Mutations in a minibinder designed against Notchless protein 1

Target, eukaryotic Notchless protein 1 (possibly a single domain): MIASASFDKSVRLWDGVTGKFICALRGHVADVYMVSWSADSRMLVSGSKDSTVKVWDAGKRKLKEDLPGHADEVFAVDWSGDGARVVSAGRDKVVKIWKQ

Starting minibinder, 94 residues: GFSEEKIKKMFKEFESSDDKKYKFKISIEDNNGNKLEKSVELTLKQLLALLVIILEFLQKSDDFVSVTIEFDPDSSEEKFIIAMALMRIFRAIS

Backbone model:
Amino acid sequence: MIASASFDKSVRLWDGVTGKFICALRGHVADVYMVSWSADSRMLVSGSKDSTVKVWDAGKRKLKEDLPGHADEVFAVDWSGDGARVVSAGRDKVVKIWKQ
Amino acid sequence: GFSEEKIKKMFKEFESSDDKKYKFKISIEDNNGNKLEKSVELTLKQLLALLVIILEFLQKSDDFVSVTIEFDPDSSEEKFIIAMALMRIFRAIS
């Protein structure tokens, strides 16, 4: 399964073998700039122009957690190697590390 | 995931700019709302070393911790480089 950030305010999921569209994860209210898979491929994190960081359960295709985010656009997100923490970087000149 | 090669590459990038110091404000908040906040002036190499220590300590703690690193805005292009370097380090250490 492949995930992409979209300017349509969604994280899009695609079949990794066929390349076919599966679904759009909605909840962001502006462009999604970056998405990243957890190491176990069960969770996604997304960062958006709406200044929020969201965590998604890919298997359930649902929002799991809405993190407080930043004072400005979030341009980068990632997971720790063990999936226990999330890091985000914003245009507010701040890097934040979040416990999952 | 630990990635020794990614960490080594980041140290190499910092060697080319390691004499310039930047002002950072580092805040750590626990699950009880207690906040530790320090302003420091460090090279990128020194910041990297400090973050390795902080993140290793935080790996051993069950307390919820929010860590915030605020940059000095003297160089707009370097803010993205610093942020991306910190993101790479975070992934490699944890």

The site had two parts. The target strand from K93 to K99 paired with binder strand 3 through backbone hydrogen bonds from binder V67, I69 and F71. Beside it, binder helix 3 laid F80, A83, L86, M87 and F90 across a largely hydrophobic target face that included F75, V87, V95 and I97. Binder R91 formed a salt bridge with target D78, and helix 2 reached target R85 and I97.

All structures and binding effects described here were computed, and none was measured. Each mutant was built on and compared with the working design, the best one up to that point.

1. The predicted binding outlook for S76E was positive. Binder S76, in helix 3, had made no stable target contact, whereas the longer, negatively charged glutamate formed a salt bridge with target R91, the likely source of the gain. Binder K79 also gained a hydrogen bond to that arginine's backbone, and binder F64 met target R85. The mutant became the working design.

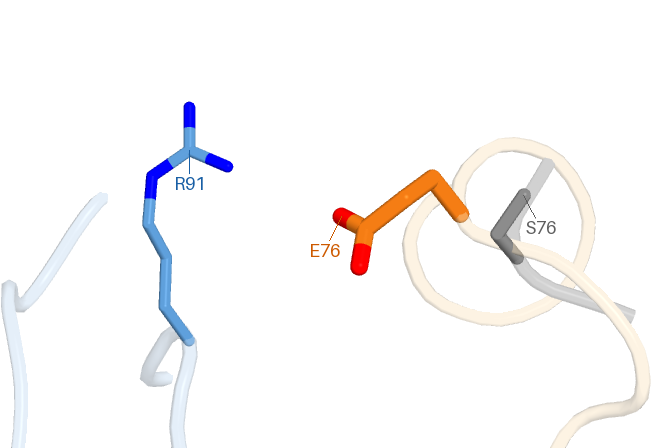
S76E beside target R91, with the old side chain in gray, the new one in orange and the target in blue. Throughout, dashed lines are the polar contacts of just the one model drawn; a bond that most other predictions lack is treated as absent in the text.

2. With L86Q, the target was expected to be held more weakly. The helix 3 leucine had rested against target V95, and the mutant could not be placed reliably on the target. A polar amide probably suited this hydrophobic spot poorly, since a valine side chain offers no hydrogen bond partner. Leucine was retained.

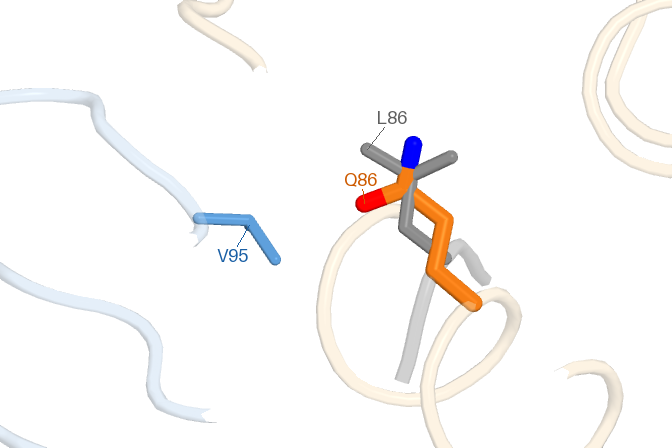
L86Q with target V95.

3. The T68Y/R91H mutant's computed affinity decreased. Binder T68, in strand 3, had lain against target K96, and binder R91, in helix 3, had paired with target D78. The new binding geometry was uncertain. Histidine, shorter and mostly uncharged, would replace that salt bridge poorly, although the bulky tyrosine may also have contributed. Neither mutation was kept.

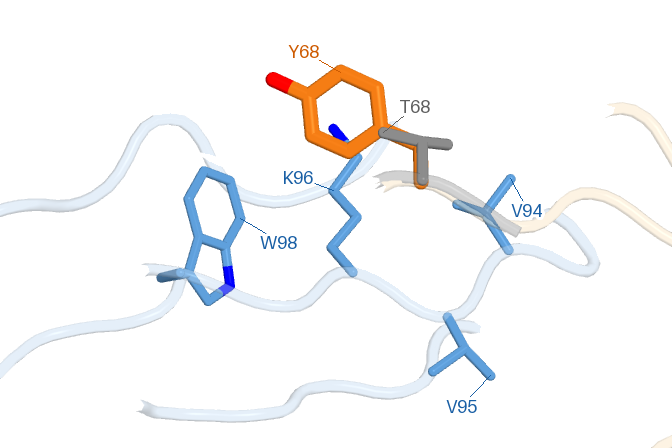
T68Y with target V94, V95, K96 and W98.

4. For L55Q/D62N, the modelled outlook was about neutral. Glutamine in helix 2 gave up the leucine's contact with target I97, and binder F90 lost target V86. In the loop, N62 preserved the backbone hydrogen bond to target K99. Neither the leucine's packing nor the aspartate's charge appeared essential, and the working design was unchanged.

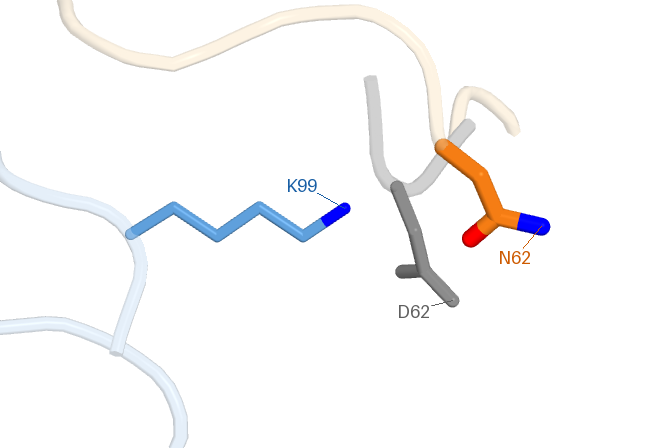
D62N with target K99.

5. P73S/E76N was predicted to loosen the hold on the target. Serine lost the loop proline's packing against target K93, and neutral asparagine lost the salt bridge with target R91. Binder K79 no longer bonded to that arginine's backbone and sat near the like-charged target K93. Given mutant 1, the missing salt bridge probably explained part of the decline. The pair was dropped.

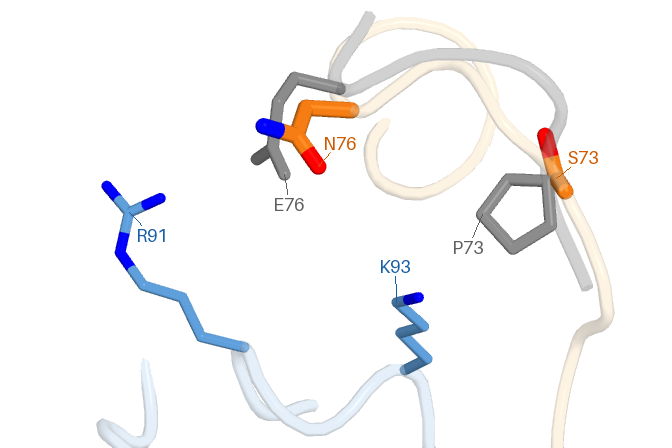
P73S/E76N with target R91 and K93.

6. The I81E/S94N mutant's predicted affinity increased. At the binder's C-terminus, asparagine kept the serine's contact with target S80 and added a hydrogen bond to target R85. Position 81, in helix 3, had no persistent target contact before or after. The amide's longer reach offered the more visible explanation, but neither mutation was tested alone. Both were carried forward.

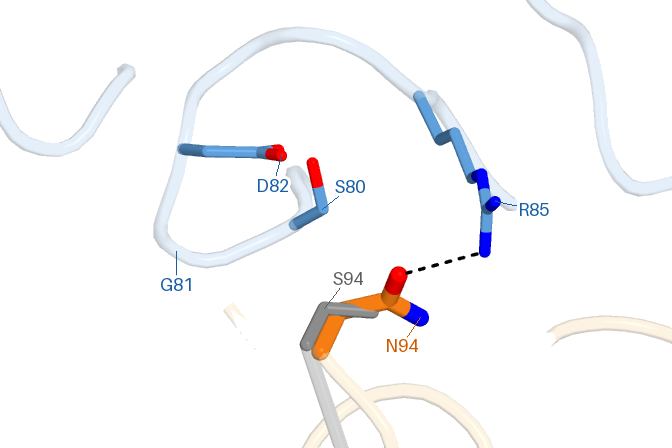
S94N with target S80, G81, D82 and R85.

7. The computed outlook for F71N/M87L was strongly negative. Binder F71 had paired with the backbone of target K93 and leaned on K93 and V94, while binder M87 had covered target A76, V77 and V87. No dependable bound arrangement emerged. Exchanging a ring for a small amide and a flexible chain for a branched one may have disturbed both parts of the site. Both mutations were discarded.

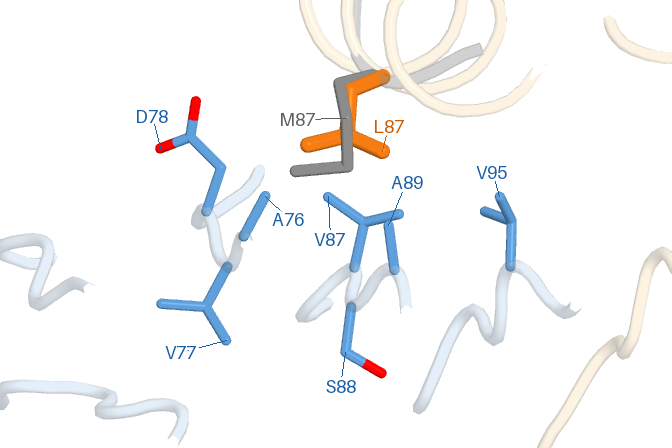
M87L with target A76, V77, V87 and their neighbors.

8. With F64P/S66A, the target was expected to be held about equally tightly. Binder F64, in the loop, had contacted target K99, and S66, in strand 3, target W98. Their replacements only grazed the target, while binder D63 gained a backbone hydrogen bond to target K99. The original side chains seemed dispensable, but the mutant was not adopted.

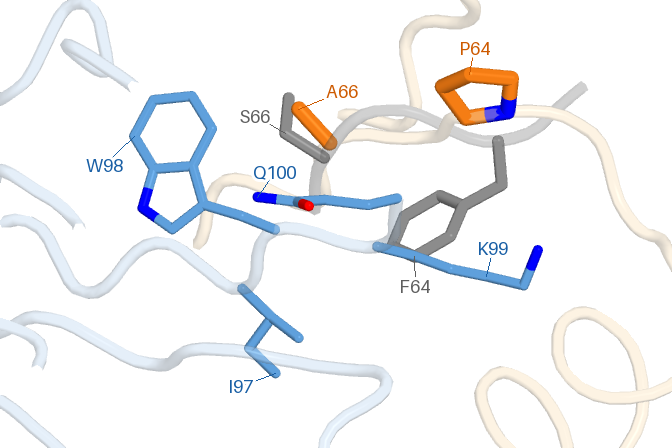
F64P/S66A with target I97 through Q100, the old binder overlaid on the new pose.

9. The T68M/R91N mutant's modelled affinity fell sharply. Methionine kept the contact with target K96 and added V94, but asparagine scarcely reached target D78, and the salt bridge disappeared. As in mutant 3, losing the binder's arginine was a plausible cause, although position 68 changed both times. The working design stood.

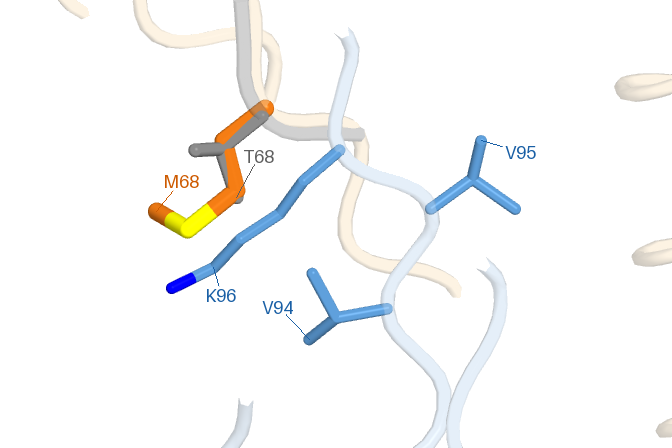
T68M with target V94, V95 and K96.

10. The predicted outlook for F71M was negative. Methionine preserved the backbone hydrogen bond and packing with target K93 but lost target V94. Since the strands stayed paired there, this single mutation suggested that the broad, rigid ring filled the position better than a flexible chain. Phenylalanine was retained.

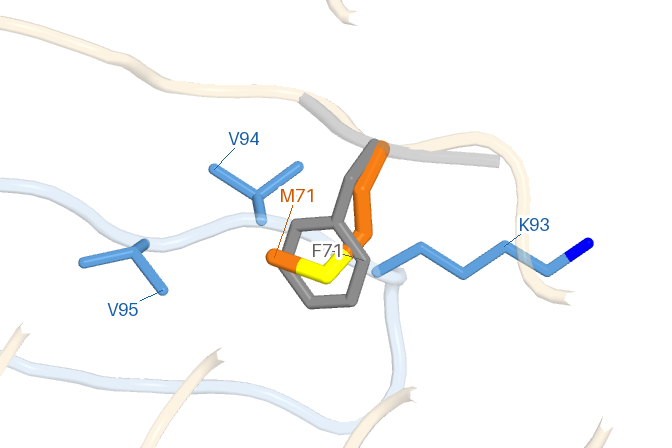
F71M with target K93, V94 and V95.

11. I69L/M87F was computed to hold the target much more weakly. In strand 3, L69 kept the backbone hydrogen bond to target V95. Binder F87 retained the methionine's contacts and added target D78, S88 and A89. These contacts did not explain the loss; crowding by the ring and leucine's lower preference for strands were both possible. Neither mutation was kept.

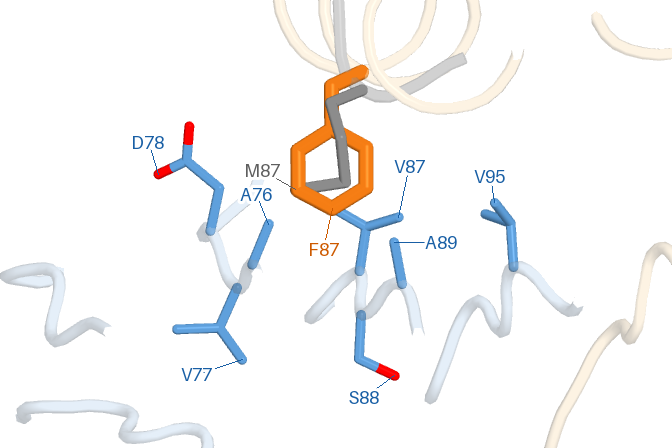
M87F with target A76 to D78, V87 to A89, and V95.

12. The V65A/E70P mutant's predicted affinity dropped steeply. Binder V65 had paired with the backbone of target K99, and binder E70 had touched target V94. The mutant's position on the target could not be established. Proline lacks a backbone NH and alanine favors strands less than valine, so strand 3 may have been destabilized. The pair was rejected.

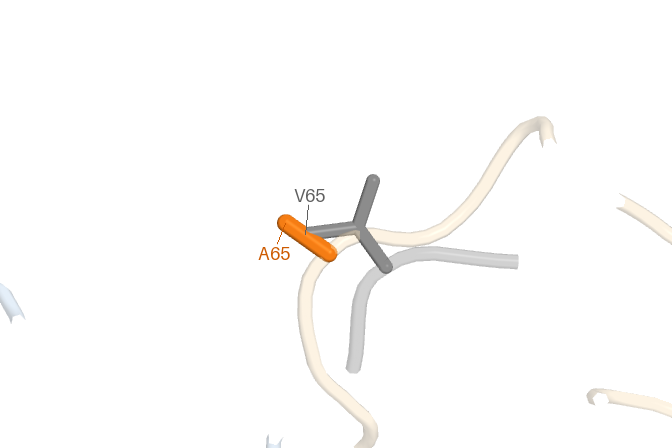
V65A, with no target residue near enough to be drawn.

13. For F80L/F90Y, the modelled outlook was strongly negative. In helix 3, L80 still met target F75, while Y90 kept target S80, R85, V87 and I97 but lost W79 and V86. A hydroxyl may have fitted poorly near these hydrophobic residues, or leucine may have been an inadequate substitute for ring-to-ring packing. The working design was unchanged.

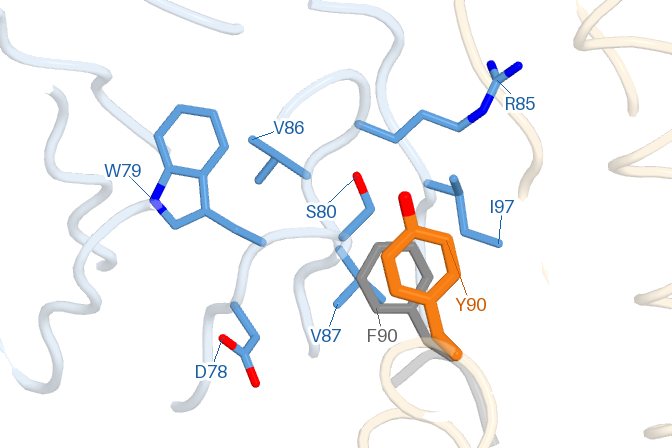
F90Y with target W79, S80, R85, V87, I97 and their neighbors.

14. With L58M/F64V, the target was expected to be held more tightly. Binder L58, in helix 2, had only brushed target R85, whereas the longer methionine lay against target R85, I97, W98 and K99. Valine gave up most of the phenylalanine's contact with target K99. The methionine's reach plausibly drove the gain, though it was not isolated. Both mutations entered the working design.

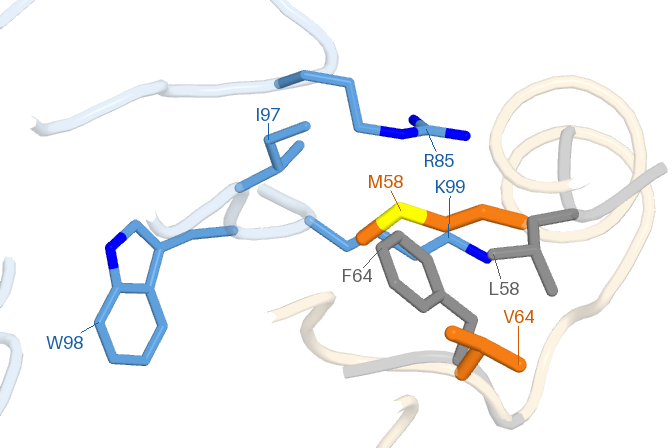
L58M/F64V with target R85, I97, W98 and K99.

15. The V64Y/F80W mutant's computed affinity decreased. Tyrosine, like valine, hardly engaged target K99, and tryptophan remained on target F75. Binder D62 gained a salt bridge with target K99, but binder M58 lost target I97, W98 and K99. The larger rings added no partners and may have displaced useful packing. Neither was kept.

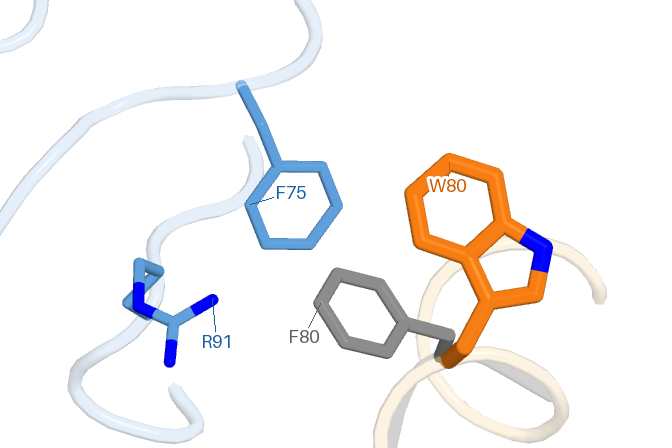
F80W with target F75 and R91.

16. The predicted outlook for A83K was negative. The helix 3 alanine had sat against target F75. Lysine instead reached target A89 and hydrogen-bonded to the backbone of G90 and D92, while binder M87 lost target V77. The new bonds apparently did not repay the cost of fitting a long, charged chain into a snug position. Alanine was retained.

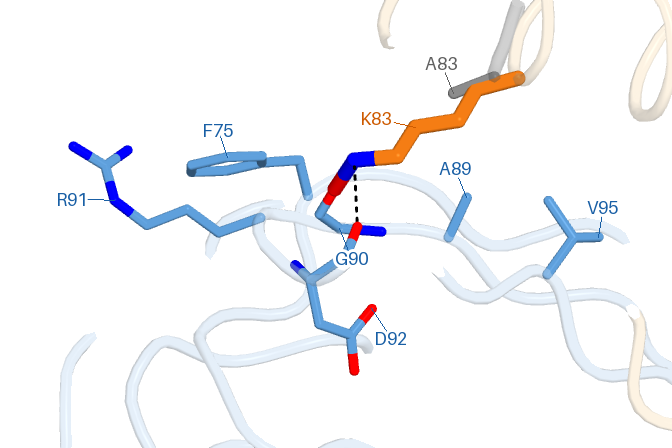
A83K with target F75, A89 to D92, and V95.

17. T68F was predicted to weaken the hold on the target. Phenylalanine kept the contact with target K96 and added W98, but binder S66 lost its own contact with that tryptophan. Together with mutants 3 and 9, this suggested that small, strand-favoring threonine suited the position better than a large side chain. The mutation was dropped.

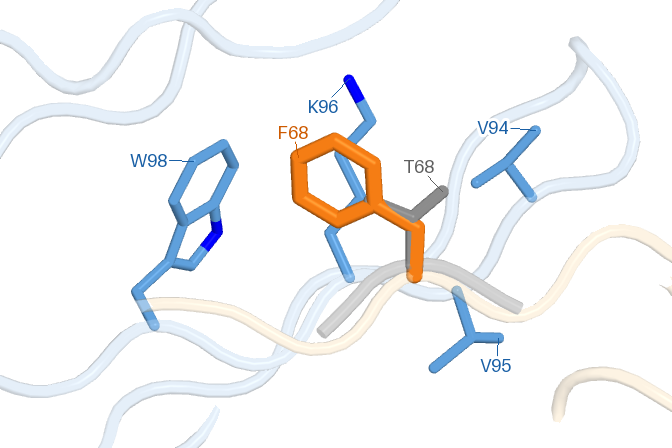
T68F with target V94, V95, K96 and W98.

18. The Q59D/F90L mutant's modelled affinity increased. In helix 2, glutamine had merely skimmed target D82 and R85, whereas aspartate formed a salt bridge with R85. Leucine kept only target V87 and I97 among the phenylalanine's partners. Binder V67 and I69 gained packing against target I97, and binder L55 shifted from there to target R85. Charge pairing and a closer fit around the smaller side chain may both have helped. Both mutations were carried forward.

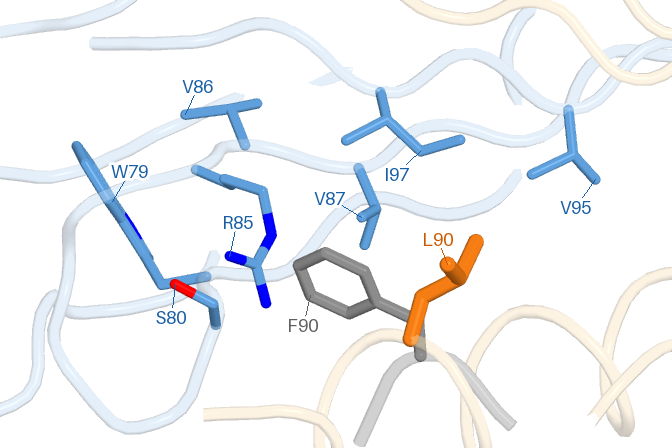
F90L with target R85, V87, I97 and their neighbors.

19. The computed outlook for F71I/L90I was strongly negative. Binder I71 kept the backbone hydrogen bond to target K93 but lost the packing against K93 and V94, and binder P73 also lost target K93. Binder I90 still met target V87 and I97, although binder I69 no longer touched the latter. Removing the ring probably hurt, as in mutant 10, and isoleucine's branching may have suited helix 3 poorly. Neither mutation was adopted.

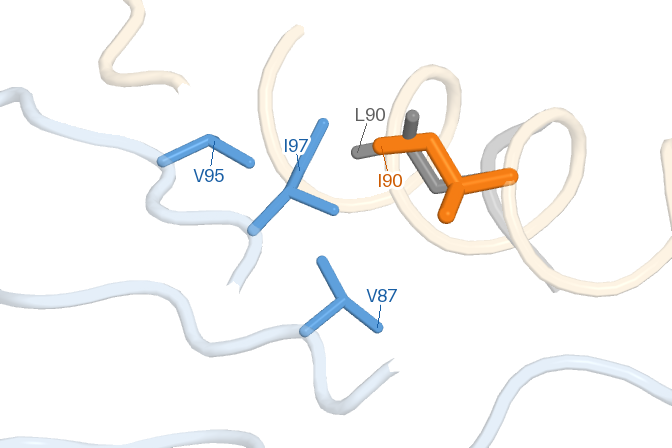
L90I with target V87, V95 and I97.

The best design overall was mutant 18, which carried L58M/Q59D/F64V/S76E/I81E/F90L/S94N and was predicted to bind far better than the starting design.

Final sequence: GFSEEKIKKMFKEFESSDDKKYKFKISIEDNNGNKLEKSVELTLKQLLALLVIILEFMDKSDDVVSVTIEFDPDSEEEKFEIAMALMRILRAIN

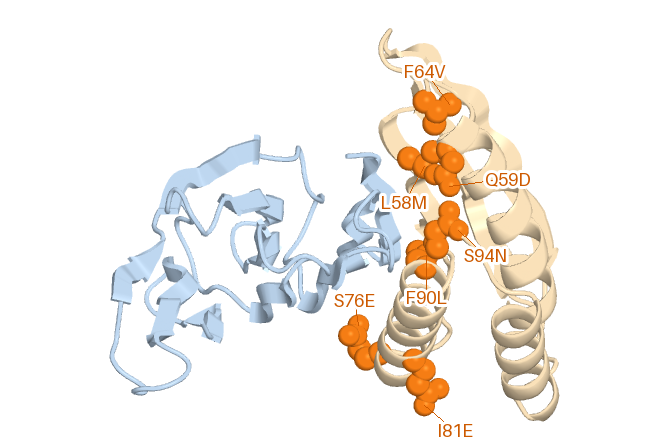
The final complex, with the target in pale blue, the binder in pale orange and side chains that differ from the start as orange spheres.

Overall, the predictions favored a binder with an intact strand pairing positions 65, 67, 69 and 71 with target K99, I97, V95 and K93. That strand did best with phenylalanine at 71 and threonine at 68. On helix 3, the preferred side chains were hydrophobic and closely sized: F80 and a small A83 against target F75, L86 against target V95, a flexible M87 over target A76, V77 and V87, and L90 against target V87 and I97. Methionine at binder 58 extended this packing toward target W98 and K99.

Around that core, the predictions favored complementary charges: glutamate at binder 76 near target R91, aspartate at 59 for target R85, and arginine at 91 for target D78, along with a polar asparagine at 94. The salt bridge from binder E76 was not evident in the final model, however, and the preferences at 58, 59, 80, 87, 90, 91 and 94 rested on paired mutations. Changes to avoid, by these predictions, were proline within the strand, polar or charged residues on the hydrophobic face, loss of the ring at 71 or the charge at 91, and added bulk at 68, 80, 83 or 87, even where it brought more contacts.